The target is a trigger factor C-terminal domain-containing protein from the Patescibacteria group, possibly just one domain of it. The site is mostly helical, with hydrophobic side chains among polar and charged ones.

Target sequence: MDQTQLQQNIVKELGLEELNEGTQKEILAKMTESVLKRITVNVLEKLSEPDLNEFEKMQQAGNAEAVDNFLKSKIENYEQVVQDTIIQFKEEMKDTIQTLKKDLV

Starting nanobody: QVQLVESGGGLVQAGGSLRLSCAASGRTSSIKAVGWFRQAQGKEREFVATISWSGGNTYYTNSVKGRFTISRDDATNTVYLQMNSLKPEDTAIYYCAASLADVIFLASREEAYAYWGQGTQVTVSS

This is the structural model for those sequences.
Amino acid sequence: MDQTQLQQNIVKELGLEELNEGTQKEILAKMTESVLKRITVNVLEKLSEPDLNEFEKMQQAGNAEAVDNFLKSKIENYEQVVQDTIIQFKEEMKDTIQTLKKDLV
Amino acid sequence: QVQLVESGGGLVQAGGSLRLSCAASGRTSSIKAVGWFRQAQGKEREFVATISWSGGNTYYTNSVKGRFTISRDDATNTVYLQMNSLKPEDTAIYYCAASLADVIFLASREEAYAYWGQGTQVTVSS
């Protein structure tokens, strides 16, 4: 599946088909920014205080692979936490968009 | 909006080198990271490398470490992927992607990137 088709699937999922392509892309970009921040918060809040301190030291040293391996080792179901955050964020956006459409009608 | 255009792909013999370019245009000041992904025929797309604007940090998948180098040129809004010691296993369509947020530990995830190029083919013959 090419990226154009993937983006159209997300546009359809969120109910944004009637907006022009430029507006669709801008909304998707802002959503991506917001979901990254939420993933960061949700992931880091699962760390104990000592583990969060170690994460911060690794990040300051600039060793991104070591940071990724550390998070995988310390957070049970790390991949699922990331995916669940994305799914939850998408559902909240769908509800928000549907509410706004309903109020405008 | 940001538009990304890849170039520099082609056919090369094993052991050779190629340099891929990802030229960004539009609202490029909002870009916080650019990454490269690749997809071999019949396989899922996989992470290759990313460069972050924050601290200039670079991230690589293990199979390309020491062979590939990602860099950026702010004057031309272009990110490069220098690929040395190429192997037949590196054959794929290479895509560049841009994120509007610092990717930190999410650099290898496709979901972190809002804008994508159309891809450029790299073929490494044995």
């Amino acid at each position: 599946m090419d990226q154009t088709q993937l983006q159209q699937n997300i546009v359809k999922e969120l109910g944004l088909e009637e907006l022009n392509e430029g507006t669709q892309k801008e909304i998707l970009a802002k959503m991506t920014e917001s979901v990254l921040k939420r993933i960061t918060v949700n992931v880091l809040e699962k760390l104990s205080e000592p583990d969060l301190n170690e994460f911060e030291k690794m990040q300051q040293a600039g060793n991104a692979e070591a940071v990724d391996n550390f998070l995988k080792s310390k957070i049970e179901n790390y991949e699922q936490v990331v995916q669940d955050t994305i799914i939850q964020f998408k559902e909240e956006m769908k509800d928000t968009i549907q509410t706004l459409k309903k109020d405008l009608v | 909006q940001v538009q990304l255009v890849e170039s520099g792909g082609g056919l090369v013999q094993a052991g050779g080198s190629l340099r891929l370019s990802c030229a960004a245009s539009g609202r490029t000041s909002s870009i916080k990271a650019v990454g490269w992904f690749r997809q071999a025929q019949g396989k899922e797309r996989e992470f290759v490398a990313t460069i972050s604007w924050s601290g200039g940090n670079t991230y690589y998948t293990n199979s390309v470490k020491g062979r590939f180098t990602i860099s950026r040129d702010d004057a031309t809004n272009t990110v490069y992927l220098q690929m040395n010691s190429l192997k037949p296993e590196d054959t794929a369509i290479y895509y560049c992607a841009a994120s509007l947020a610092d990717v930190i530990f999410l650099a290898s995830r496709e979901e972190a990137y809002a804008y994508w190029g159309q891809g450029t083919q790299v073929t490494v013959s044995s």

Numbering runs sequentially along each chain, without an antibody scheme. All structures and binding effects here are computed rather than measured.

At the start, the binder's CDR3 lies along the target helix running through Ala29, Leu36 and Thr40, and reaches Phe55, Leu71, Glu79, Val82 and Ile86 on other helices. CDR2 and the adjoining framework meet target Ala64 and Glu65. Each mutant is made from, and compared with, the best design so far, called the reference.

## Mutant 1: positions 59 and 100

Changing tyrosine 59 to tryptophan in CDR2 and leucine 100 to aspartate in CDR3 is predicted to be advantageous. Tyr59 touches only target Ala64, whereas the broader indole also covers Glu65 and Asp68. Asp100 gives up the leucine's contact with target Ala29, and binder Ala101 and Tyr115 lose their packing on that helix. Both edits enter the reference.

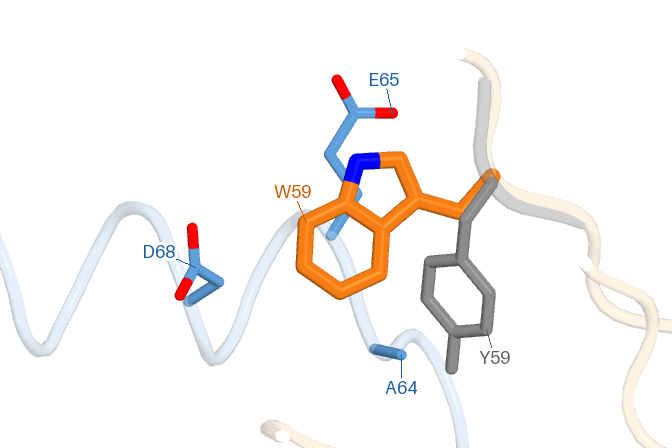
Tyrosine 59 to tryptophan, with the old binder laid onto the new pose, showing the old side chain in gray, the new in orange, and target Ala64, Glu65 and Asp68 in blue. The close-ups each come from a single predicted structure, whose polar contacts are dashed; the discussion ignores those that don't recur across predictions.

## Mutant 2: position 59

Reverting tryptophan 59 to tyrosine comes out behind in the prediction. With the smaller ring, the binder has no reliable placement. Since Asp100 stays, this isolates a benefit from tryptophan, probably its wider coverage of target Ala64, Glu65 and Asp68.

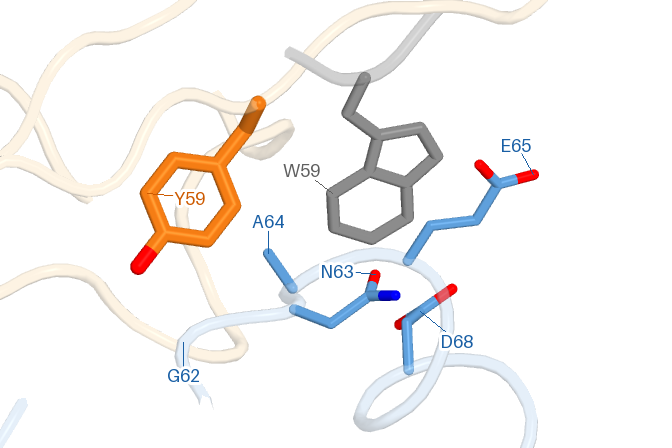
Tryptophan 59 to tyrosine, beside target Ala64, Glu65 and Asp68.

## Mutant 3: positions 57 and 105

Asparagine 57 to leucine in CDR2, with phenylalanine 105 to methionine in CDR3, is strongly disfavored by the calculation. In the reference, Asn57 hydrogen-bonds to the backbone of target Gly62, and Phe105 sits among target Thr40, Phe55, Val67 and Leu71. Leucine's side chain cannot make that bond, and methionine lacks the rigid ring. Either could matter, but the mutant's pose is uncertain.

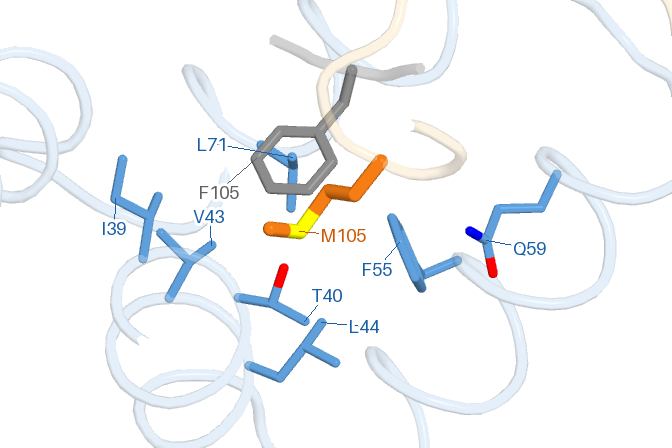
Phenylalanine 105 to methionine, among target Thr40, Val43, Phe55 and Leu71.

## Mutant 4: positions 103 and 115

With valine 103 to glycine and tyrosine 115 to aspartate, both in CDR3, the nanobody is far less likely to bind, by the model. Val103 only grazes target Thr40, as Tyr115 does target Ala29, so contacts hardly explain why no convincing complex emerges. A looser loop or the added charge may be responsible.

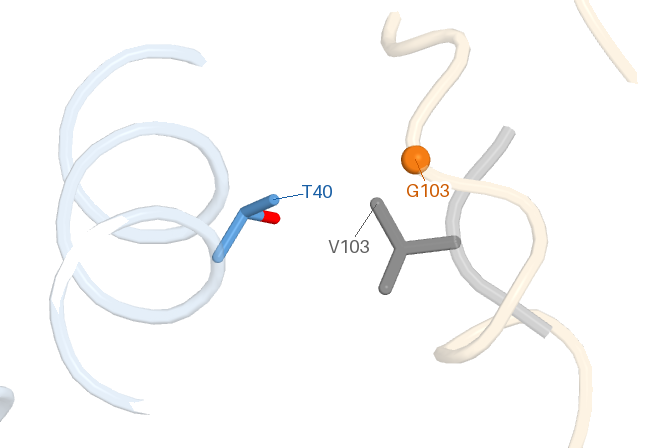
Valine 103 to glycine, near target Thr40.

## Mutant 5: position 111

Glutamate 111 to phenylalanine in CDR3 is predicted to strengthen binding. The glutamate rests on target Ile86 alone, while the ring also reaches Leu36, Ile39 and Val82. This aliphatic patch presumably suits a nonpolar group better than a carboxylate, which is costly to strip of water. Elsewhere, binder Arg109 leaves target Val82, and binder Thr61 and the Asn62 backbone gain hydrogen bonds to target Glu65. Phe111 is carried forward.

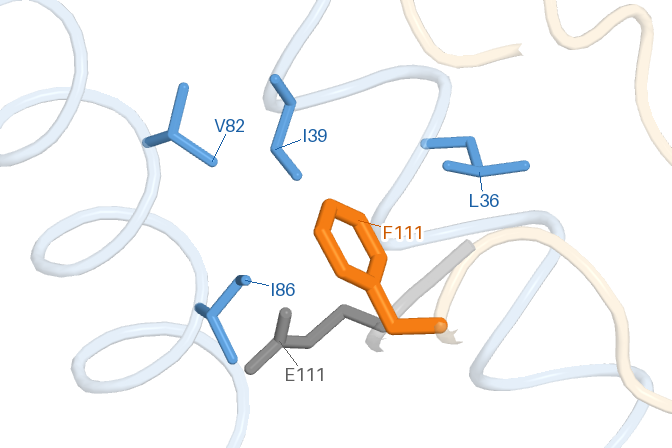
Glutamate 111 to phenylalanine, with target Leu36, Ile39, Val82 and Ile86.

## Mutant 6: position 105

Phenylalanine 105 to serine is predicted to be very damaging. In this reference the ring occupies a pocket lined by target Ile39, Thr40, Val43, Leu44, Phe55 and Leu71. A small polar side chain would leave that hydrophobic space unfilled, which may be why the model cannot settle on a pose.

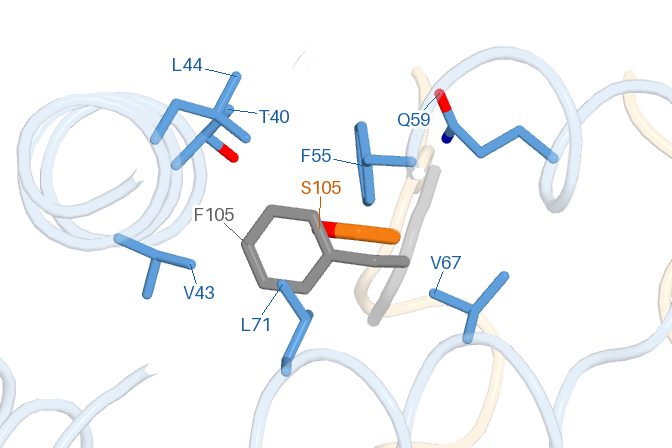
Phenylalanine 105 to serine, among target Thr40, Val43, Leu44, Phe55 and Leu71.

## Mutant 7: position 114

The calculation favors alanine 114 to proline, near the end of CDR3. Both residues lie against target Ala29 and Thr32 and hydrogen-bond through their backbone to target Gln7, so contacts do not account for the gain. Proline may hold the loop in a shape that already fits. It joins the reference.

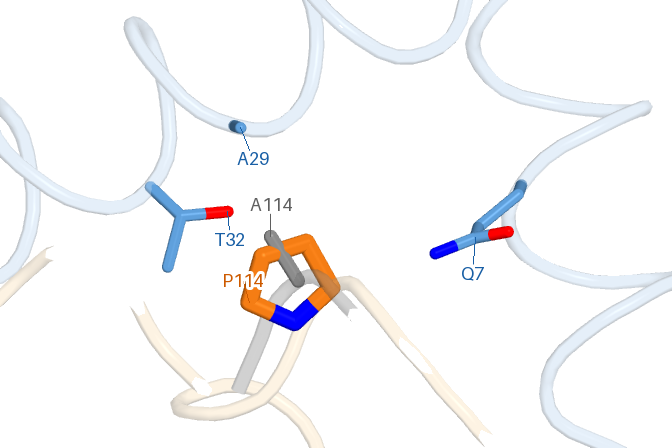
Alanine 114 to proline, beside target Gln7, Ala29 and Thr32.

## Mutant 8: positions 111 and 113

Phenylalanine 111 to asparagine, paired with tyrosine 113 to valine in CDR3, comes out far behind in the prediction. No dependable pose results. Asparagine seems a poor substitute for the ring against target Leu36, Ile39, Val82 and Ile86. Valine might also disturb the backbone through which Tyr113 bonds to target Gln3, and the two effects cannot be separated.

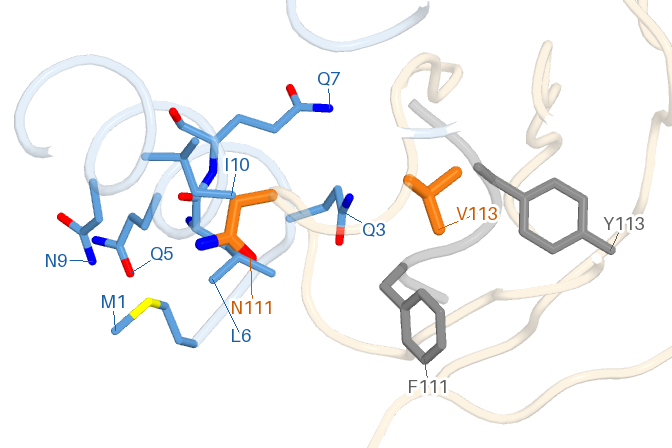
Phenylalanine 111 to asparagine and tyrosine 113 to valine, laid onto the earlier pose near target Gln3, Leu6 and Gln7.

## Mutant 9: positions 33 and 104

Alanine 33 to leucine in CDR1 and isoleucine 104 to methionine in CDR3 together come out ahead in the prediction. Position 33 makes no consistent target contact either way, while position 104 moves from target Thr40 to Ala64. Binder Trp59 regains target Glu65 and Asp68, and binder Val103 picks up target Leu36, although Phe105 loses some packing and binder Asn62 a hydrogen bond. Flexible methionine may help the loops settle, but neither edit is tested alone. Both are kept.

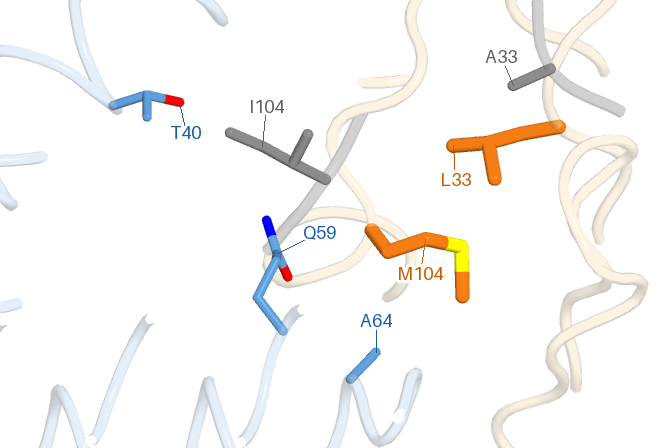
Isoleucine 104 to methionine and alanine 33 to leucine, with target Thr40, Gln59 and Ala64.

## Mutant 10: position 112

Trimming alanine 112 to glycine in CDR3 is predicted to weaken binding greatly. Alanine rests on target Leu36, which glycine scarcely reaches. The pose shifts, binder Phe111 loses target Ile39 and Val82, and binder Tyr113 loses the backbone hydrogen bond it now makes to target Gln7. The methyl group probably both fills space and restrains the loop.

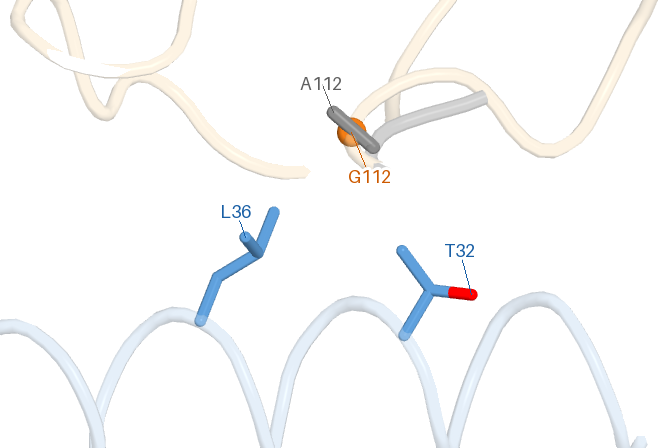
Alanine 112 to glycine, beside target Thr32 and Leu36.

## Mutant 11: positions 109 and 113

The calculation strongly disfavors arginine 109 to methionine combined with tyrosine 113 to arginine, both in CDR3. Arg109 forms salt bridges with target Asp68 and Glu79, which neutral methionine cannot replace. Tyr113's bond to target Gln7 uses the backbone and could in principle survive, but the mutant is too uncertainly placed to tell. Lost charge pairing is a plausible cause, though not an isolated one.

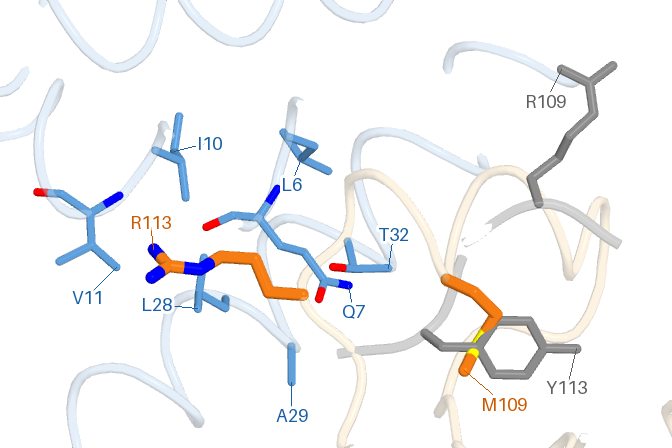
Tyrosine 113 to arginine and arginine 109 to methionine, laid onto the earlier pose near target Gln7, Ile10, Leu28 and Thr32.

## Mutant 12: positions 111 and 115

Phenylalanine 111 to threonine plus tyrosine 115 to isoleucine is predicted to be highly damaging. Thr111 keeps target Ile86 and finds Leu6, but gives up Gln3, Leu36, Ile39 and Val82. Ile115 loses the tyrosine's contact with target Ala29. Both edits thin the packing, so both may contribute.

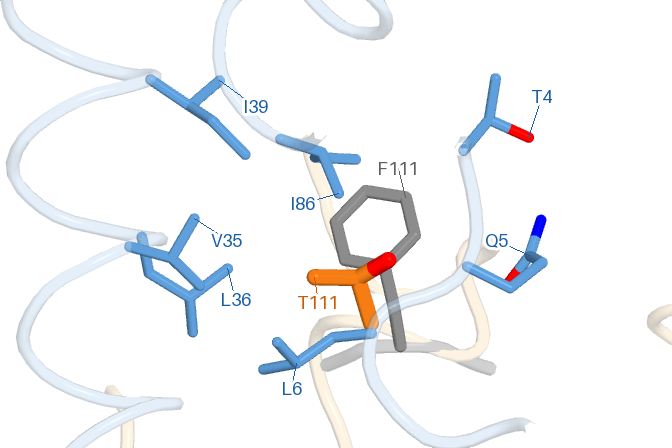
Phenylalanine 111 to threonine, with target Leu6, Leu36, Ile39 and Ile86.

## Mutant 13: position 59

Repeated on the present reference, tryptophan 59 to tyrosine leaves the nanobody much less likely to bind, by the model. This time the pose is interpretable: tyrosine retains target Ala64 and Glu65 but misses Asp68, and binder Leu106 slips off target Leu36. As in mutant 2, the indole's reach appears to matter.

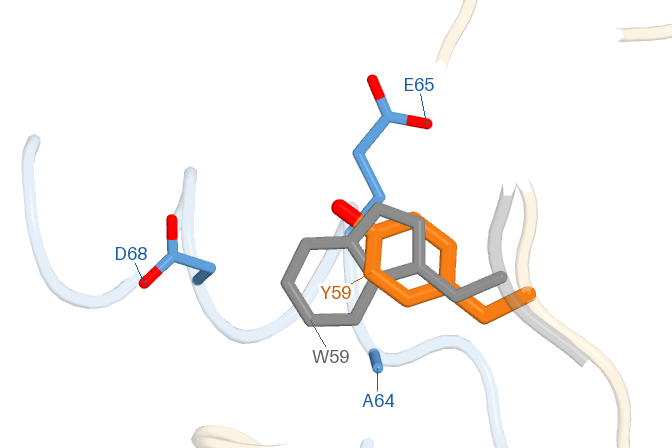
Tryptophan 59 to tyrosine, with target Ala64, Glu65 and Asp68.

## Mutant 14: position 106

Leucine 106 to tyrosine in CDR3 falls far behind in the prediction. Either side chain contacts target Leu36 and Ile39, so lost partners are not the explanation. The longer, hydroxyl-bearing ring may fit this aliphatic surface poorly. Binder Arg109 also ends up near target Lys72, a potentially repulsive pairing.

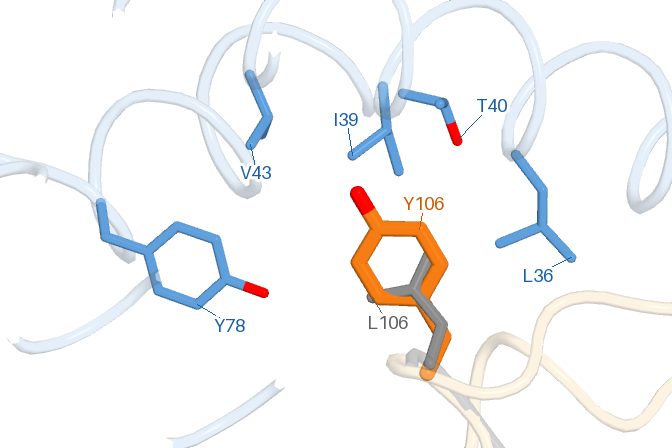
Leucine 106 to tyrosine, near target Leu36, Ile39, Val43 and Tyr78.

## Mutant 15: positions 27 and 113

Arginine 27 to glutamine in CDR1, with tyrosine 113 to arginine, is predicted to weaken binding sharply. The mutant has no trustworthy pose. Arg27, initially paired with target Glu26, has no persistent partner in the reference, whereas the Tyr113 backbone bonds to target Gln7. Suspicion falls on Arg113, shared with mutant 11, although it never appears alone.

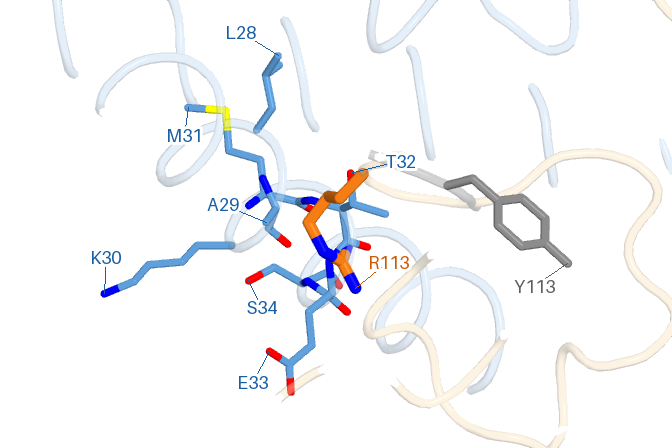
Tyrosine 113 to arginine, laid onto the earlier pose beside target Leu28 through Ser34.

## Mutant 16: positions 103 and 114

Valine 103 to alanine with proline 114 to isoleucine is heavily disfavored by the calculation. Valine's packing against target Leu36 dwindles to a brush with Leu36 and Thr40. Ile114 keeps target Ala29 and Thr32 and makes a backbone bond to Gln7, but binder Tyr113 loses its own bond there, and binder Tyr115 leaves target Ala29. Reduced packing and lost rigidity are both plausible causes.

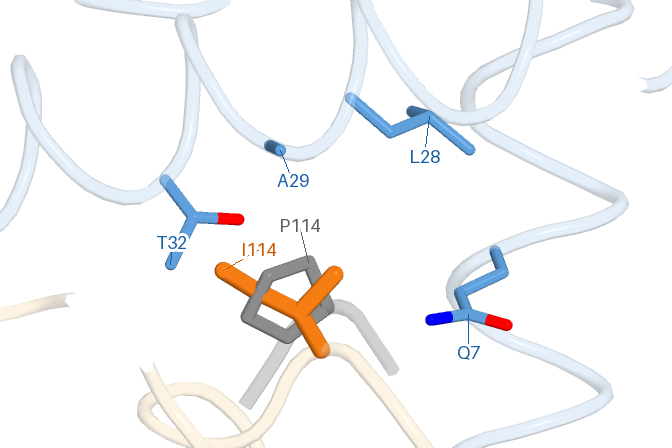
Proline 114 to isoleucine, with target Gln7, Leu28, Ala29 and Thr32.

## Mutant 17: position 111

On its own, phenylalanine 111 to methionine is predicted to be very damaging. Methionine holds target Ile39 and Ile86 but not Gln3, Leu36 or Val82, and binder Ala112 also parts from Leu36. Hydrophobicity alone seems insufficient here, as spanning the patch appears to take a broad ring.

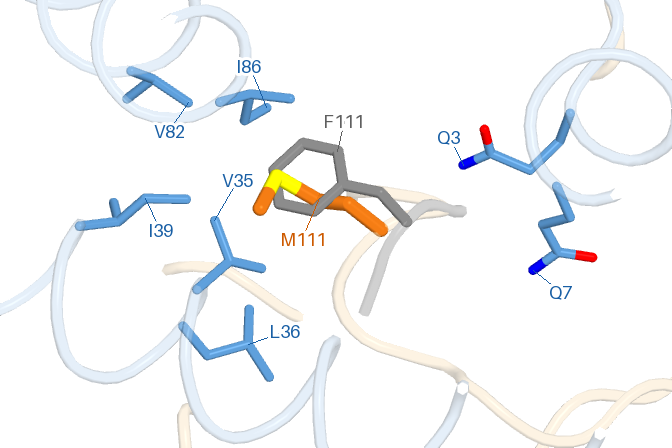
Phenylalanine 111 to methionine, among target Leu36, Ile39, Val82 and Ile86.

## Mutant 18: position 105

The prediction puts phenylalanine 105 to leucine far behind. Leucine stays in the pocket, retaining target Thr40, Phe55 and Leu71 and trading Val67 for Val43. However, binder Trp59, Met104 and Pro114 lose target Glu65, Ala64 and Thr32, respectively. The aromatic ring may therefore help seat the wider interface.

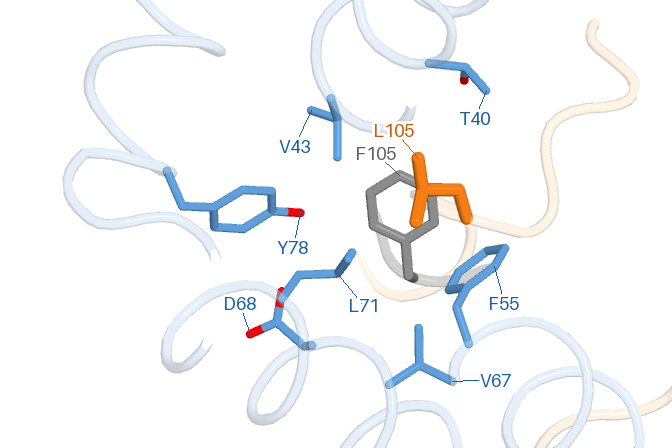
Phenylalanine 105 to leucine, among target Thr40, Val43, Phe55, Val67 and Leu71.

## Mutant 19: positions 110 and 114

Glutamate 110 to glutamine and proline 114 to asparagine, both in CDR3, make the nanobody far less likely to bind, by the model. Gln110 lets go of target Gln3, while Asn114 still meets target Ala29 and Thr32. Binder Leu106 loses target Leu36, and binder Tyr113 its bond to target Gln7. That bond disappears with both proline replacements, suggesting a role in loop shape, though each comes with another edit.

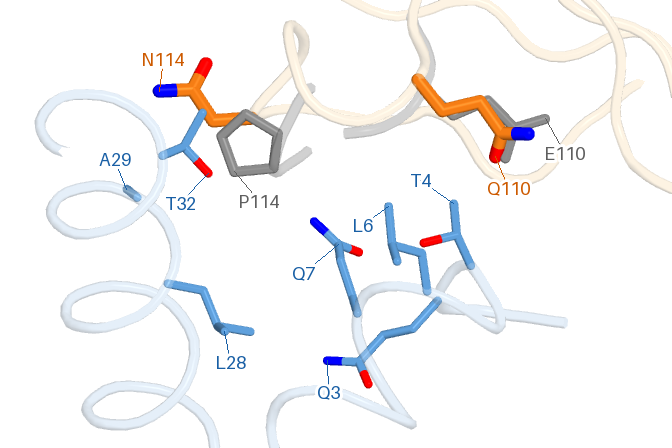
Proline 114 to asparagine and glutamate 110 to glutamine, with target Gln3, Gln7, Ala29 and Thr32.

## What the target wants

The best design is mutant 9, which comes out far ahead of the start in the prediction and has a confidently modelled interface. It carries Leu33, Trp59, Asp100, Met104, Phe111 and Pro114.

Final sequence: QVQLVESGGGLVQAGGSLRLSCAASGRTSSIKLVGWFRQAQGKEREFVATISWSGGNTWYTNSVKGRFTISRDDATNTVYLQMNSLKPEDTAIYYCAASDADVMFLASREFAYPYWGQGTQVTVSS

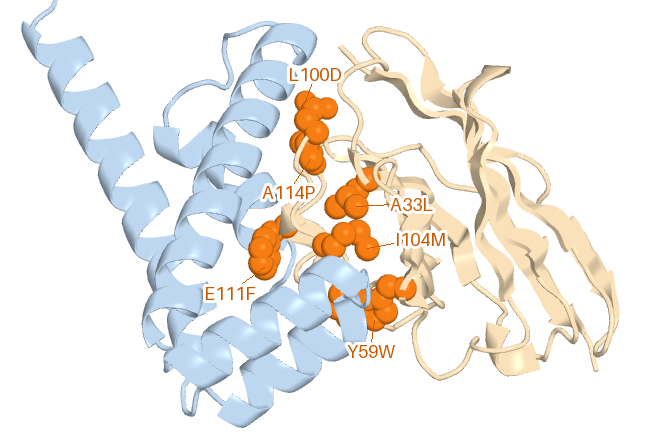
The final complex, with the target in pale blue, the binder in pale orange and the side chains that differ from the start as orange spheres.

The predictions favor a CDR3 with two aromatic anchors: Phe105 in the target pocket of Thr40, Phe55, Val67 and Leu71, and Phe111 across target Leu36, Ile39, Val82 and Ile86. Between them, aliphatic side chains cover target Leu36, with leucine preferred to tyrosine at binder position 106 and alanine to glycine at 112.

Around this core, the calculation favors tryptophan at 59, spanning target Ala64, Glu65 and Asp68, and proline at 114, probably for its stiffness. Keeping binder Arg109 for target Asp68 and Glu79 looks prudent, as does keeping binder Asn57, Val103, Glu110, Tyr113 and Tyr115, but that evidence comes only from paired edits. The separate worth of binder Leu33, Asp100 and Met104 is unknown.

The predictions argue against polar or charged residues at the anchors, against shrinking either anchor even to leucine at 105 or methionine at 111, and against glycine where CDR3 lies on the target helix.